The target is an AtuA-like ferredoxin-fold domain-containing protein.

Target sequence: MGIPVHELAHARAGDKGDTSNIGVFGYDDDSYQILKKELTATHVENELEEIVEGSVTRYDLPQLNGFNFVLEGALAGGVTTSARIDTHGKSLSYALLDIEVDHSYDC

Starting nanobody, numbered sequentially along the chain: QVQLVQSGGGLVQAGGSLRLSCAASVRDVSDYFVGWYRQAPGKQRELVADIDMDDDTFYADSGKGRFTISRDNAKNTVYLQMNRLKPEDTAVYYCHALFFDEGVSEAWGQGTQVTVSS

This is the structural model for those sequences.
């Protein structure tokens, strides 16, 4: 029943200092409502715990059907590998887009 | 406080082109996400295109292949090039920005009318 975030949304990424910003924008209102319920800051923090050692905060942007996630300490220890070196948090956006969220029914 | 100033709209015949501009007036804004949205009468505002801090872009299906978003960081300006315009593209176009200086803040441009005649 889980589906990856990228089926519901696209993402934008950028870093400021040691903080990464990942915007997640649902393709439509239905996608946004699923993400609003399922893609919580706690869910993201748990799914990315091996990459992000700091906190995750979710800011809701309802006029945009989206969110901005602030990931603190995001580059500590696990984000960069030889295949995924990206200092602007782009690797984190790909990881976030692969998180699975529970869909209440098959569509 | 960040202000976004839009320009470049107007009346154009179907098949024509327009370039919209969105300039941020605050000099010390370092990083931001920008998107173009539009709203036709009686409809909800919808995303057209956006661009992240690495200049990666996303396009909604309505303008894919016809519209191009770009950024000129030296001018602190984001553009929407709209080609092969259709009457269905008639709307008020808004730019929107997210800024990350102290948490997350957002700003909307004032809106610019695009009218495409058949």
């Amino acid at each position: 029943m889980g589906i990856p975030v990228h089926e519901l949304a696209h993402a934008r990424a950028g870093d400021k200092g040691d903080t990464s910003n990942i915007g997640v924008f649902g393709y439509d209102d239905d996608s946004y409502q699923i993400l609003k319920k399922e893609l919580t800051a706690t869910h993201v923090e748990n799914e990315l715990e091996e990459i992000v050692e700091g906190s995750v905060t979710r800011y809701d942007l309802p006029q945009l059907n989206g969110f901005n996630f602030v990931l603190e300490g995001a580059l500590a220890g696990g984000v960069t590998t030889s295949a995924r070196i990206d200092t602007h948090g782009k690797s984190l956006s790909y990881a976030l887009l692969d998180i699975e969220v529970d869909h209440s029914y098959d569509c | 406080q960040v202000q976004l100033v839009q320009s470049g709209g107007g009346l154009v015949q179907a098949g024509g082109s327009l370039r919209l501009s969105c300039a941020a007036s605050v000099r010390d804004v370092s990083d931001y996400f920008v998107g173009w949205y539009r709203q036709a009468p009686g409809k909800q505002r919808e995303l057209v295109a956006d661009i992240d801090m690495d200049d990666d872009t996303f396009y909604a299906d309505s303008g894919k292949g016809r519209f191009t978003i770009s950024r000129d960081n030296a001018k602190n300006t984001v553009y929407l090039q709209m080609n092969r315009l259709k009457p269905e593209d008639t709307a008020v176009y808004y730019c929107h920005a997210l800024f990350f200086d102290e948490g997350v803040s957002e700003a909307w441009g004032q809106g610019t009318q695009v009218t495409v005649s058949s």

Every structure and every effect on binding described here is a computed prediction, not a measurement.

## Positions 54 and 55

In the nanobody's CDR2, Asp54 grazes the target's Ala13 and Lys90, while Asp55 makes no lasting contact. What does Asp54Asn + Asp55Gly do?

The pair is predicted to improve binding and becomes the incumbent, the design to beat. Asn54 hydrogen-bonds to the backbone of target Ala13, and Gly55 stays free. The new bond may help, as may glycine's flexibility, but their effects cannot be separated.

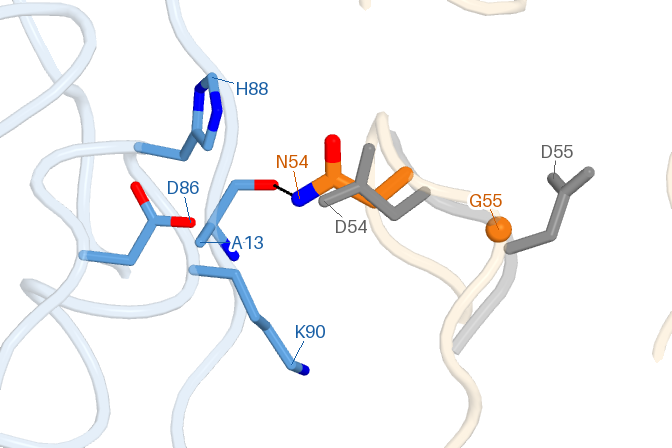
Asp54Asn + Asp55Gly near Ala13, His88 and Lys90, with old side chains gray, new ones orange and target residues blue. Dashes in these pictures mark polar contacts in a single prediction; the text goes by what most predictions agree on, which may be fewer bonds.

## Position 99

Phe99 in CDR3 has no steady hold on the target. Does Phe99Tyr matter?

It is predicted to be helpful and is carried forward. The contacts do not explain why: Tyr99 also stays clear, and the binder's Asp101 loses its salt bridge to target Lys16.

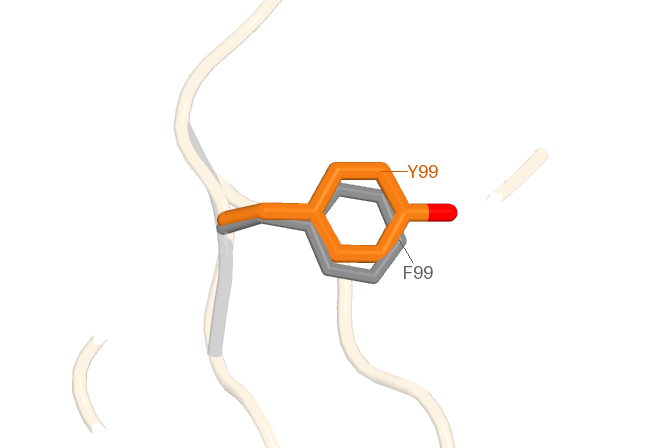
Phe99Tyr, with no target residue close enough to draw.

## Positions 100 and 104

Also in CDR3, Phe100 rests against the target's Asn21 and Asn68, and Val104 against Tyr59 and Asn68. How does Phe100Ile + Val104Pro fare?

By the model, it is much less likely to bind, so the incumbent stays. Ile100 trades Asn68 for Gly14, Pro104 adds Leu61, and the binder's Asn54 loses its hydrogen bond. Losing the flat ring or constraining the loop could be responsible.

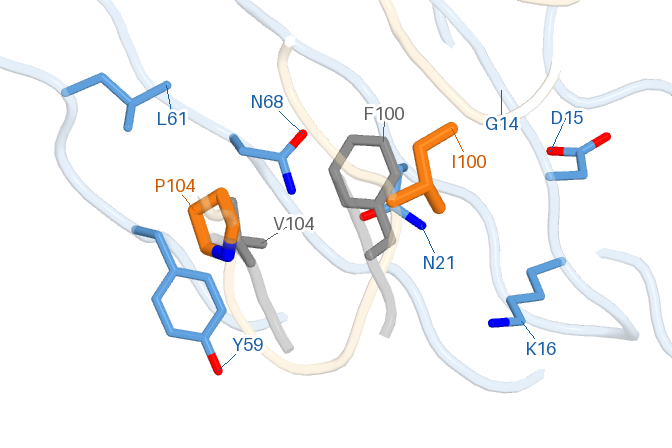
Phe100Ile + Val104Pro among target Gly14, Asn21, Tyr59, Leu61 and Asn68.

## Positions 103 and 106

CDR3's Gly103 and Glu106 only brush the target's Tyr59 and Leu61, respectively. What comes of the larger side chains in Gly103Met + Glu106Trp?

They are predicted to impair binding severely and are dropped. Neither finds a steady contact, and the nanobody shifts, pulling its Phe33 off target Ala13 and Asn21. The bulk may be hard to accommodate in the original pose.

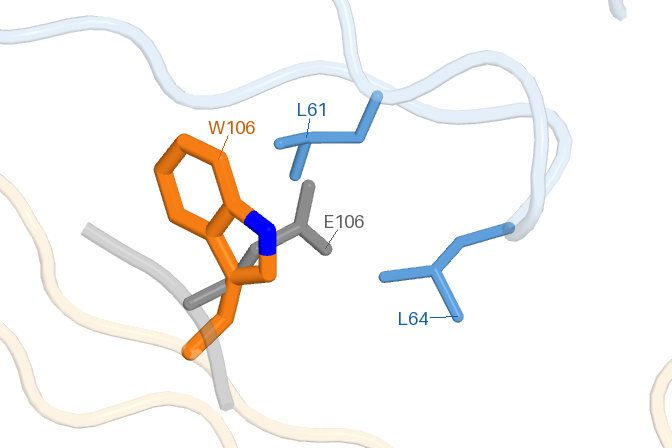
Glu106Trp near target Leu61 and Leu64.

## Positions 56 and 104

Asp56 in CDR2 forms a salt bridge with Lys90 on a target helix, and Val104 lies against Tyr59 and Asn68. What about Asp56Leu + Val104Pro?

This variant is predicted to be harmful and is set aside. Pro104 keeps valine's partners, but Leu56 merely skims target Tyr94, and Asn54's hydrogen bond disappears. The lost charge pair is a plausible cost, though proline may contribute.

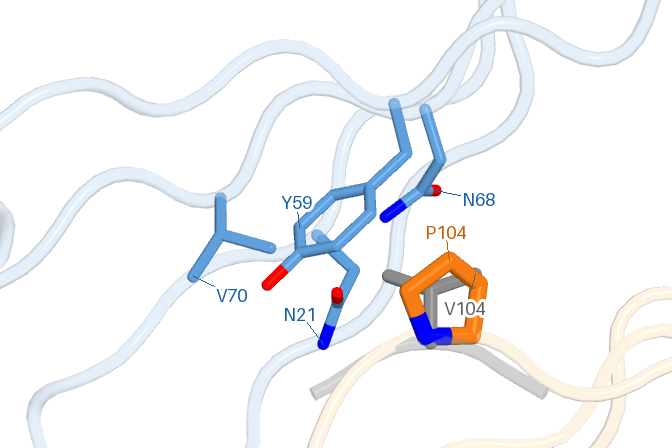
Val104Pro beside target Tyr59 and Asn68.

## Positions 54 and 98

The binder's Asn54 bonds to the Ala13 backbone, and Leu98 in CDR3 leans on target Leu61. What follows from Asn54Lys + Leu98Val?

Binding is predicted to suffer greatly, and the incumbent stands. The model cannot place this variant reliably, so its contacts are unknown. Lysine might repel target Lys90, or valine might fall short of Leu61.

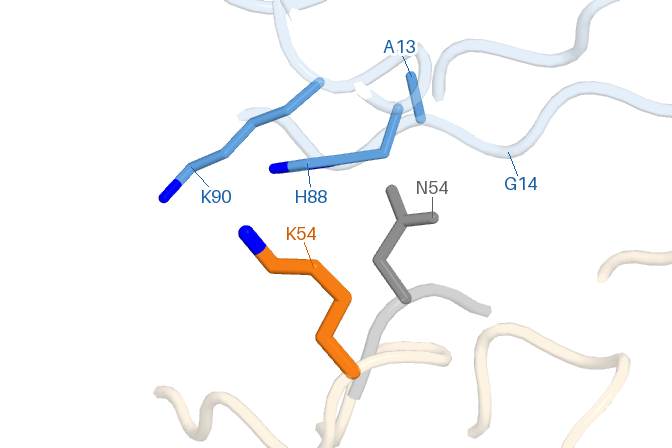
Asn54Lys near target Ala13, Gly14, His88 and Lys90.

## Positions 54 and 104

Asn54 holds the target's Ala13 backbone, while Val104 meets Tyr59 and Asn68. Where does Asn54Asp + Val104Pro lead?

The model makes it far less likely to bind, and it is discarded. Pro104 keeps those neighbors, but Asp54 rests against target Lys90, and the binder's Asp52 and Met53 lose their hydrogen bonds to Ala13. Aspartate may unsettle an already acidic loop, although proline is also suspect, since every variant carrying it loses ground.

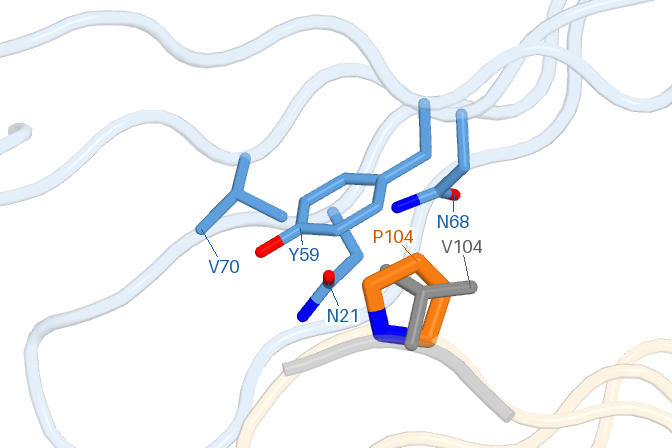
Val104Pro with target Asn21, Tyr59, Asn68 and Val70.

## Position 54

Asn54 reaches the Ala13 backbone with a small amide. What happens with the aromatic ring of Asn54Tyr?

The replacement is predicted to be harmless but no real gain, so the incumbent keeps Asn54. Tyr54 spreads over the target's Ala13, Gly14, Gly89 and Lys90 and hydrogen-bonds to Asp15. The wider contact may only offset the lost backbone bond.

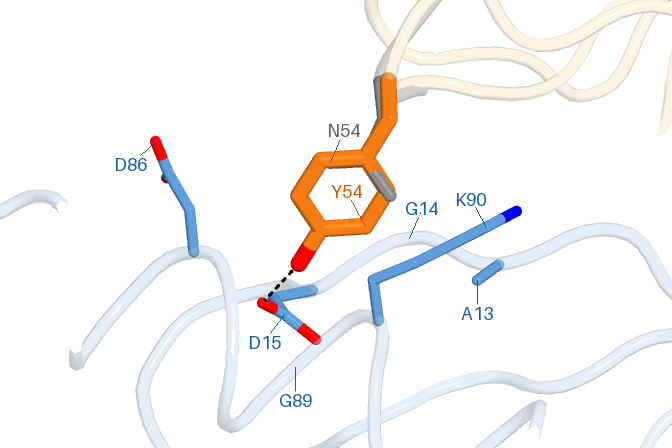
Asn54Tyr among target Ala13, Gly14, Asp15, Gly89 and Lys90.

## Position 33

Phe33 in CDR1 covers Arg12, Ala13 and Asn21 on the target's strands. How does Phe33Met compare?

It is predicted to impair binding sharply and is not kept. Met33 retains only Arg12, and the binder's Asn54 loses its bond to Ala13. A flexible chain probably covers this surface less well than a flat ring.

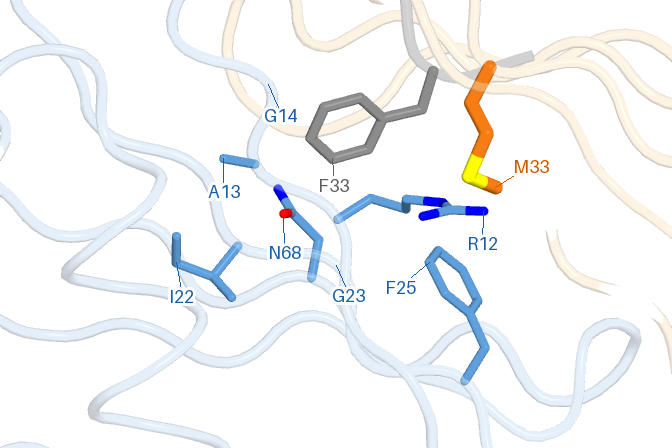
Phe33Met near target Arg12, Ala13 and Gly14.

## Positions 34 and 52

CDR1's Val34 lightly touches target Arg12. CDR2's Asp52 sits against Arg12 and Ala13, bonds to the Ala13 backbone and pairs with Lys90. What is the effect of Val34Pro + Asp52Tyr?

The pair is predicted to be very harmful, leaving the incumbent in place. No trustworthy pose emerges. Tyrosine removes a charge suited to these basic neighbors, and proline may distort the backbone beside the binder's Phe33; either could suffice.

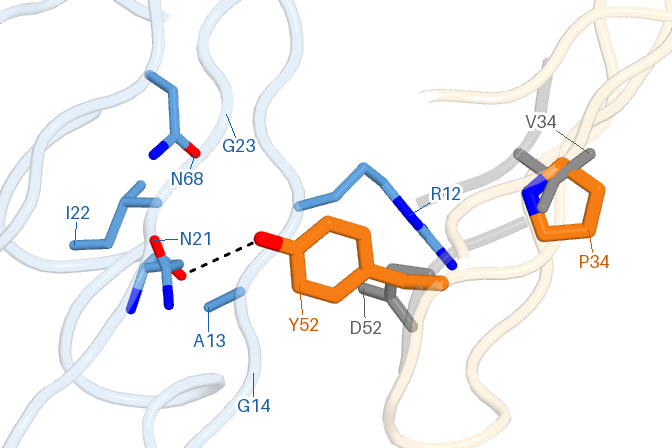
Val34Pro + Asp52Tyr near target Arg12, Ala13 and Asn21.

## Positions 33 and 34

Phe33 spans the target's Arg12, Ala13 and Asn21, with Val34 just reaching Arg12. What does the model make of Phe33Leu + Val34Ile?

It finds this variant much less likely to bind, so both replacements go. Leu33 meets Arg12 and Phe25, Ile34 has no lasting contact, and the pose moves, costing the binder's Tyr37 its hydrogen bond to Arg12. Hydrophobicity alone seems insufficient at 33, though Ile34 may share the blame.

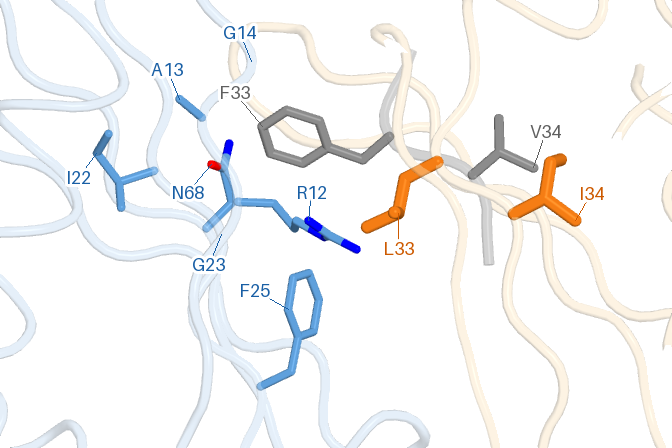
Phe33Leu + Val34Ile near target Arg12, Ala13 and Phe25.

## Positions 56 and 100

Asp56 pairs with target Lys90, and Phe100 lies against Asn21 and Asn68. How does Asp56Ser + Phe100Leu turn out?

A large loss of binding is predicted, and the incumbent remains. The pose is too uncertain to read contacts from. Giving up the charge, the ring or both may be the cause.

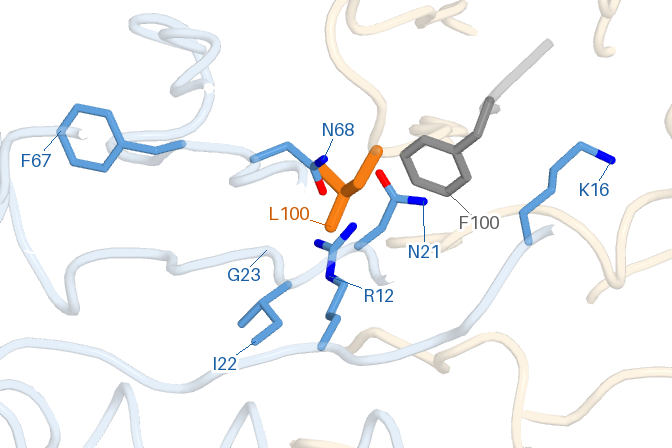
Phe100Leu near target Asn21 and Asn68, with the variant laid onto the earlier design's pose.

## Positions 32 and 54

Tyr32 in CDR1 has no steady target contact, and Asn54 bonds to the Ala13 backbone. What does Tyr32Leu + Asn54Tyr bring?

It is predicted to improve binding and becomes the incumbent. Tyr54 lies against the target's Ala13, Gly89 and Lys90, hydrogen-bonding to Asp15 and now also to the backbone of Gly89 and Lys90. Since Asn54Tyr alone is neutral, Leu32 appears to make the difference. It stays off the target, so it may act indirectly, perhaps on how the loops settle.

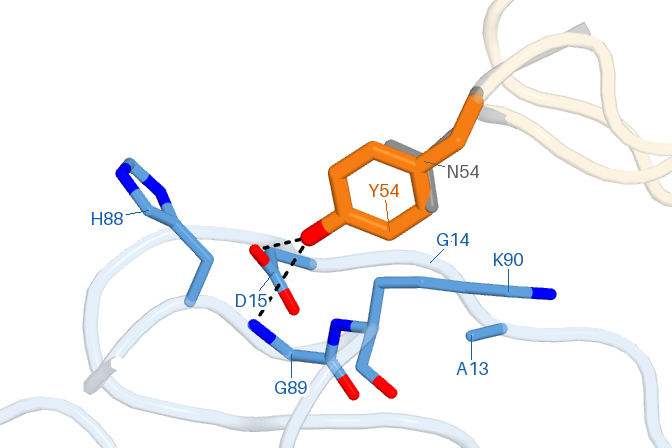
Asn54Tyr beside target Ala13, Asp15, Gly89 and Lys90.

## Position 33

Phe33 now touches target Gly14 as well as Arg12, Ala13 and Asn21. What happens with Phe33Val?

The replacement is predicted to be strongly harmful and is rejected. Val33 reaches only Arg12, while the binder's Leu98 loses Phe25 and its Phe100 loses Asn68. The ring may therefore help seat CDR3 as well.

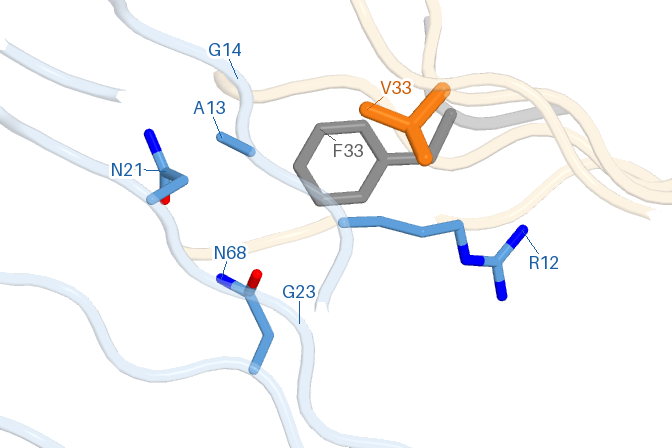
Phe33Val near target Arg12, Ala13, Gly14 and Asn21.

## Positions 33 and 100

Both rings touch target Asn21, with Phe33 also covering Arg12 to Gly14 and Phe100 meeting Asn68. How do the polar side chains of Phe33Gln + Phe100Thr fare?

They are predicted to impair binding, so the incumbent holds. Gln33 keeps Arg12 and Ala13 and bonds to the Asn21 backbone, but Thr100 only grazes Lys16, Asn21 and Val70. The hydrogen bond apparently does not repay the lost aromatic surface.

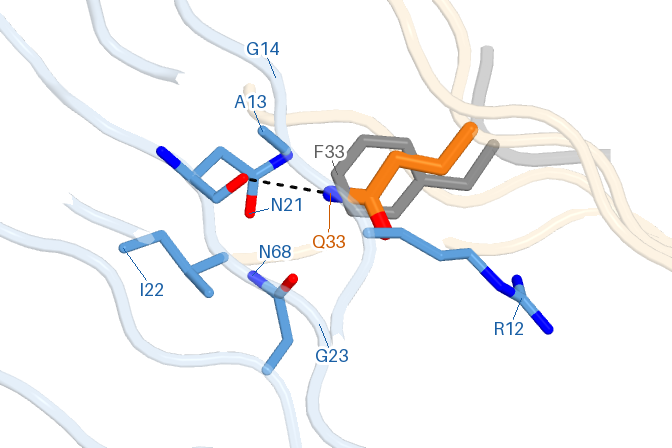
Phe33Gln near target Arg12, Ala13 and Asn21.

## Position 58

Phe58 in CDR2 rests against the target's His10 and Tyr27. What does Phe58Ser change?

By the model, binding becomes far less likely, and Phe58 stays. Ser58 keeps His10 but loses Tyr27, suggesting that a large side chain is needed to span the two rings.

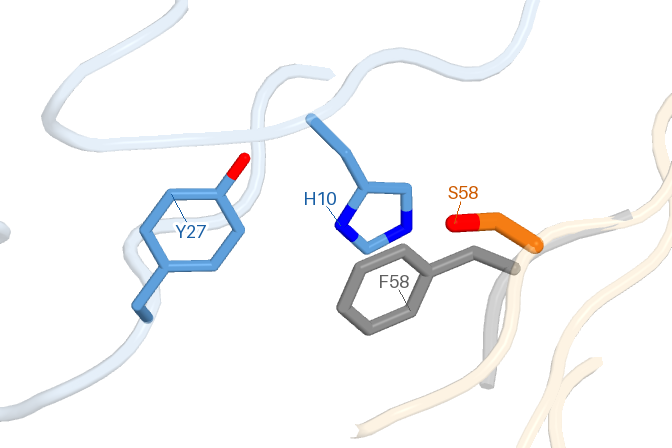
Phe58Ser beside target His10 and Tyr27.

## Positions 33 and 54

Phe33 covers the target's Arg12 to Gly14 and Asn21, while Tyr54 engages Ala13, Asp15, Gly89 and Lys90. What results from Phe33Met + Tyr54Gly?

The variant is predicted to be harmful and is not adopted. Met33 keeps all but Gly14, while Gly54 only brushes Ala13 and His88. Tyrosine's lost hydrogen bonds may matter, but Phe33Met is also unfavorable by itself in an earlier incumbent.

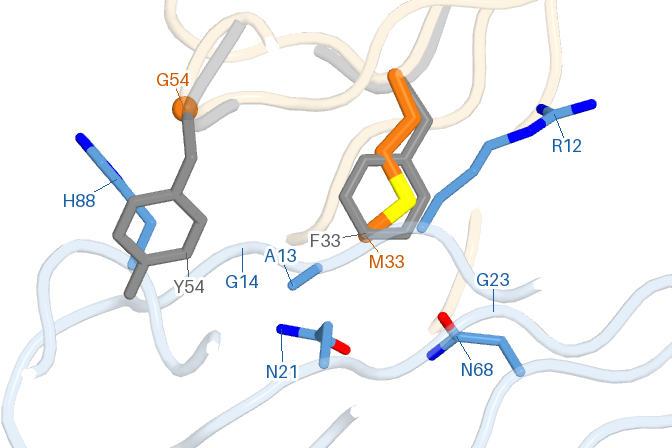
Phe33Met + Tyr54Gly near target Arg12, Ala13, Asn21 and His88.

## What the predictions favor

The best design carries Tyr32Leu + Asp54Tyr + Asp55Gly + Phe99Tyr and is predicted to bind far better than the starting nanobody, with a confidently modelled interface.

Its sequence: QVQLVQSGGGLVQAGGSLRLSCAASVRDVSDLFVGWYRQAPGKQRELVADIDMYGDTFYADSGKGRFTISRDNAKNTVYLQMNRLKPEDTAVYYCHALYFDEGVSEAWGQGTQVTVSS

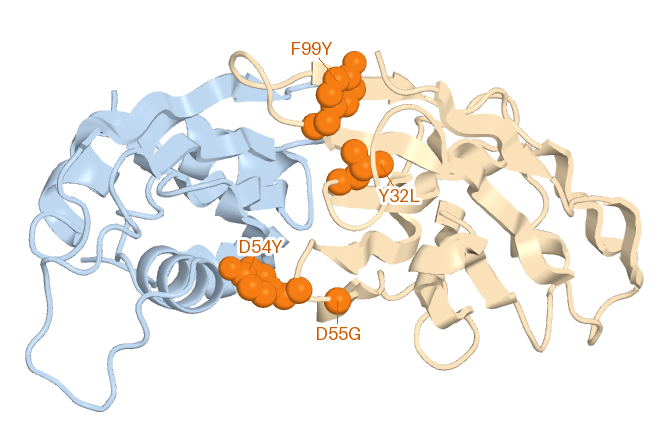
The final complex, with the target pale blue, the binder pale orange and side chains that differ from the start as orange spheres.

The predictions favor aromatic rings against the target's strands: Phe33 over Arg12 to Gly14 and Asn21, and Phe58 across His10 and Tyr27. Phe100 at Asn21 and Asn68 probably belongs with them, though it is never replaced alone.

In CDR2, they favor acidic side chains facing the target's basic ones, with Asp50 at Arg12 and Asp52 and Asp56 at Lys90. Position 54 suits a neutral hydrogen-bonding residue, best of all tyrosine when accompanied by Leu32. Away from the target, Gly55 and Tyr99 are worth keeping.

The binder's Leu98 and Val104 supply hydrophobic contact around target Phe25, Leu61 and Tyr59, and its Tyr37, His96 and Trp108 meet Leu64, although none is tested alone.

The predictions argue against giving up the rings at 33 and 58. On the weaker evidence of paired replacements, they also discourage removing the charge at 52 or 56, adding charge at 54, placing proline at 34 or 104, and adding bulk at 103 and 106.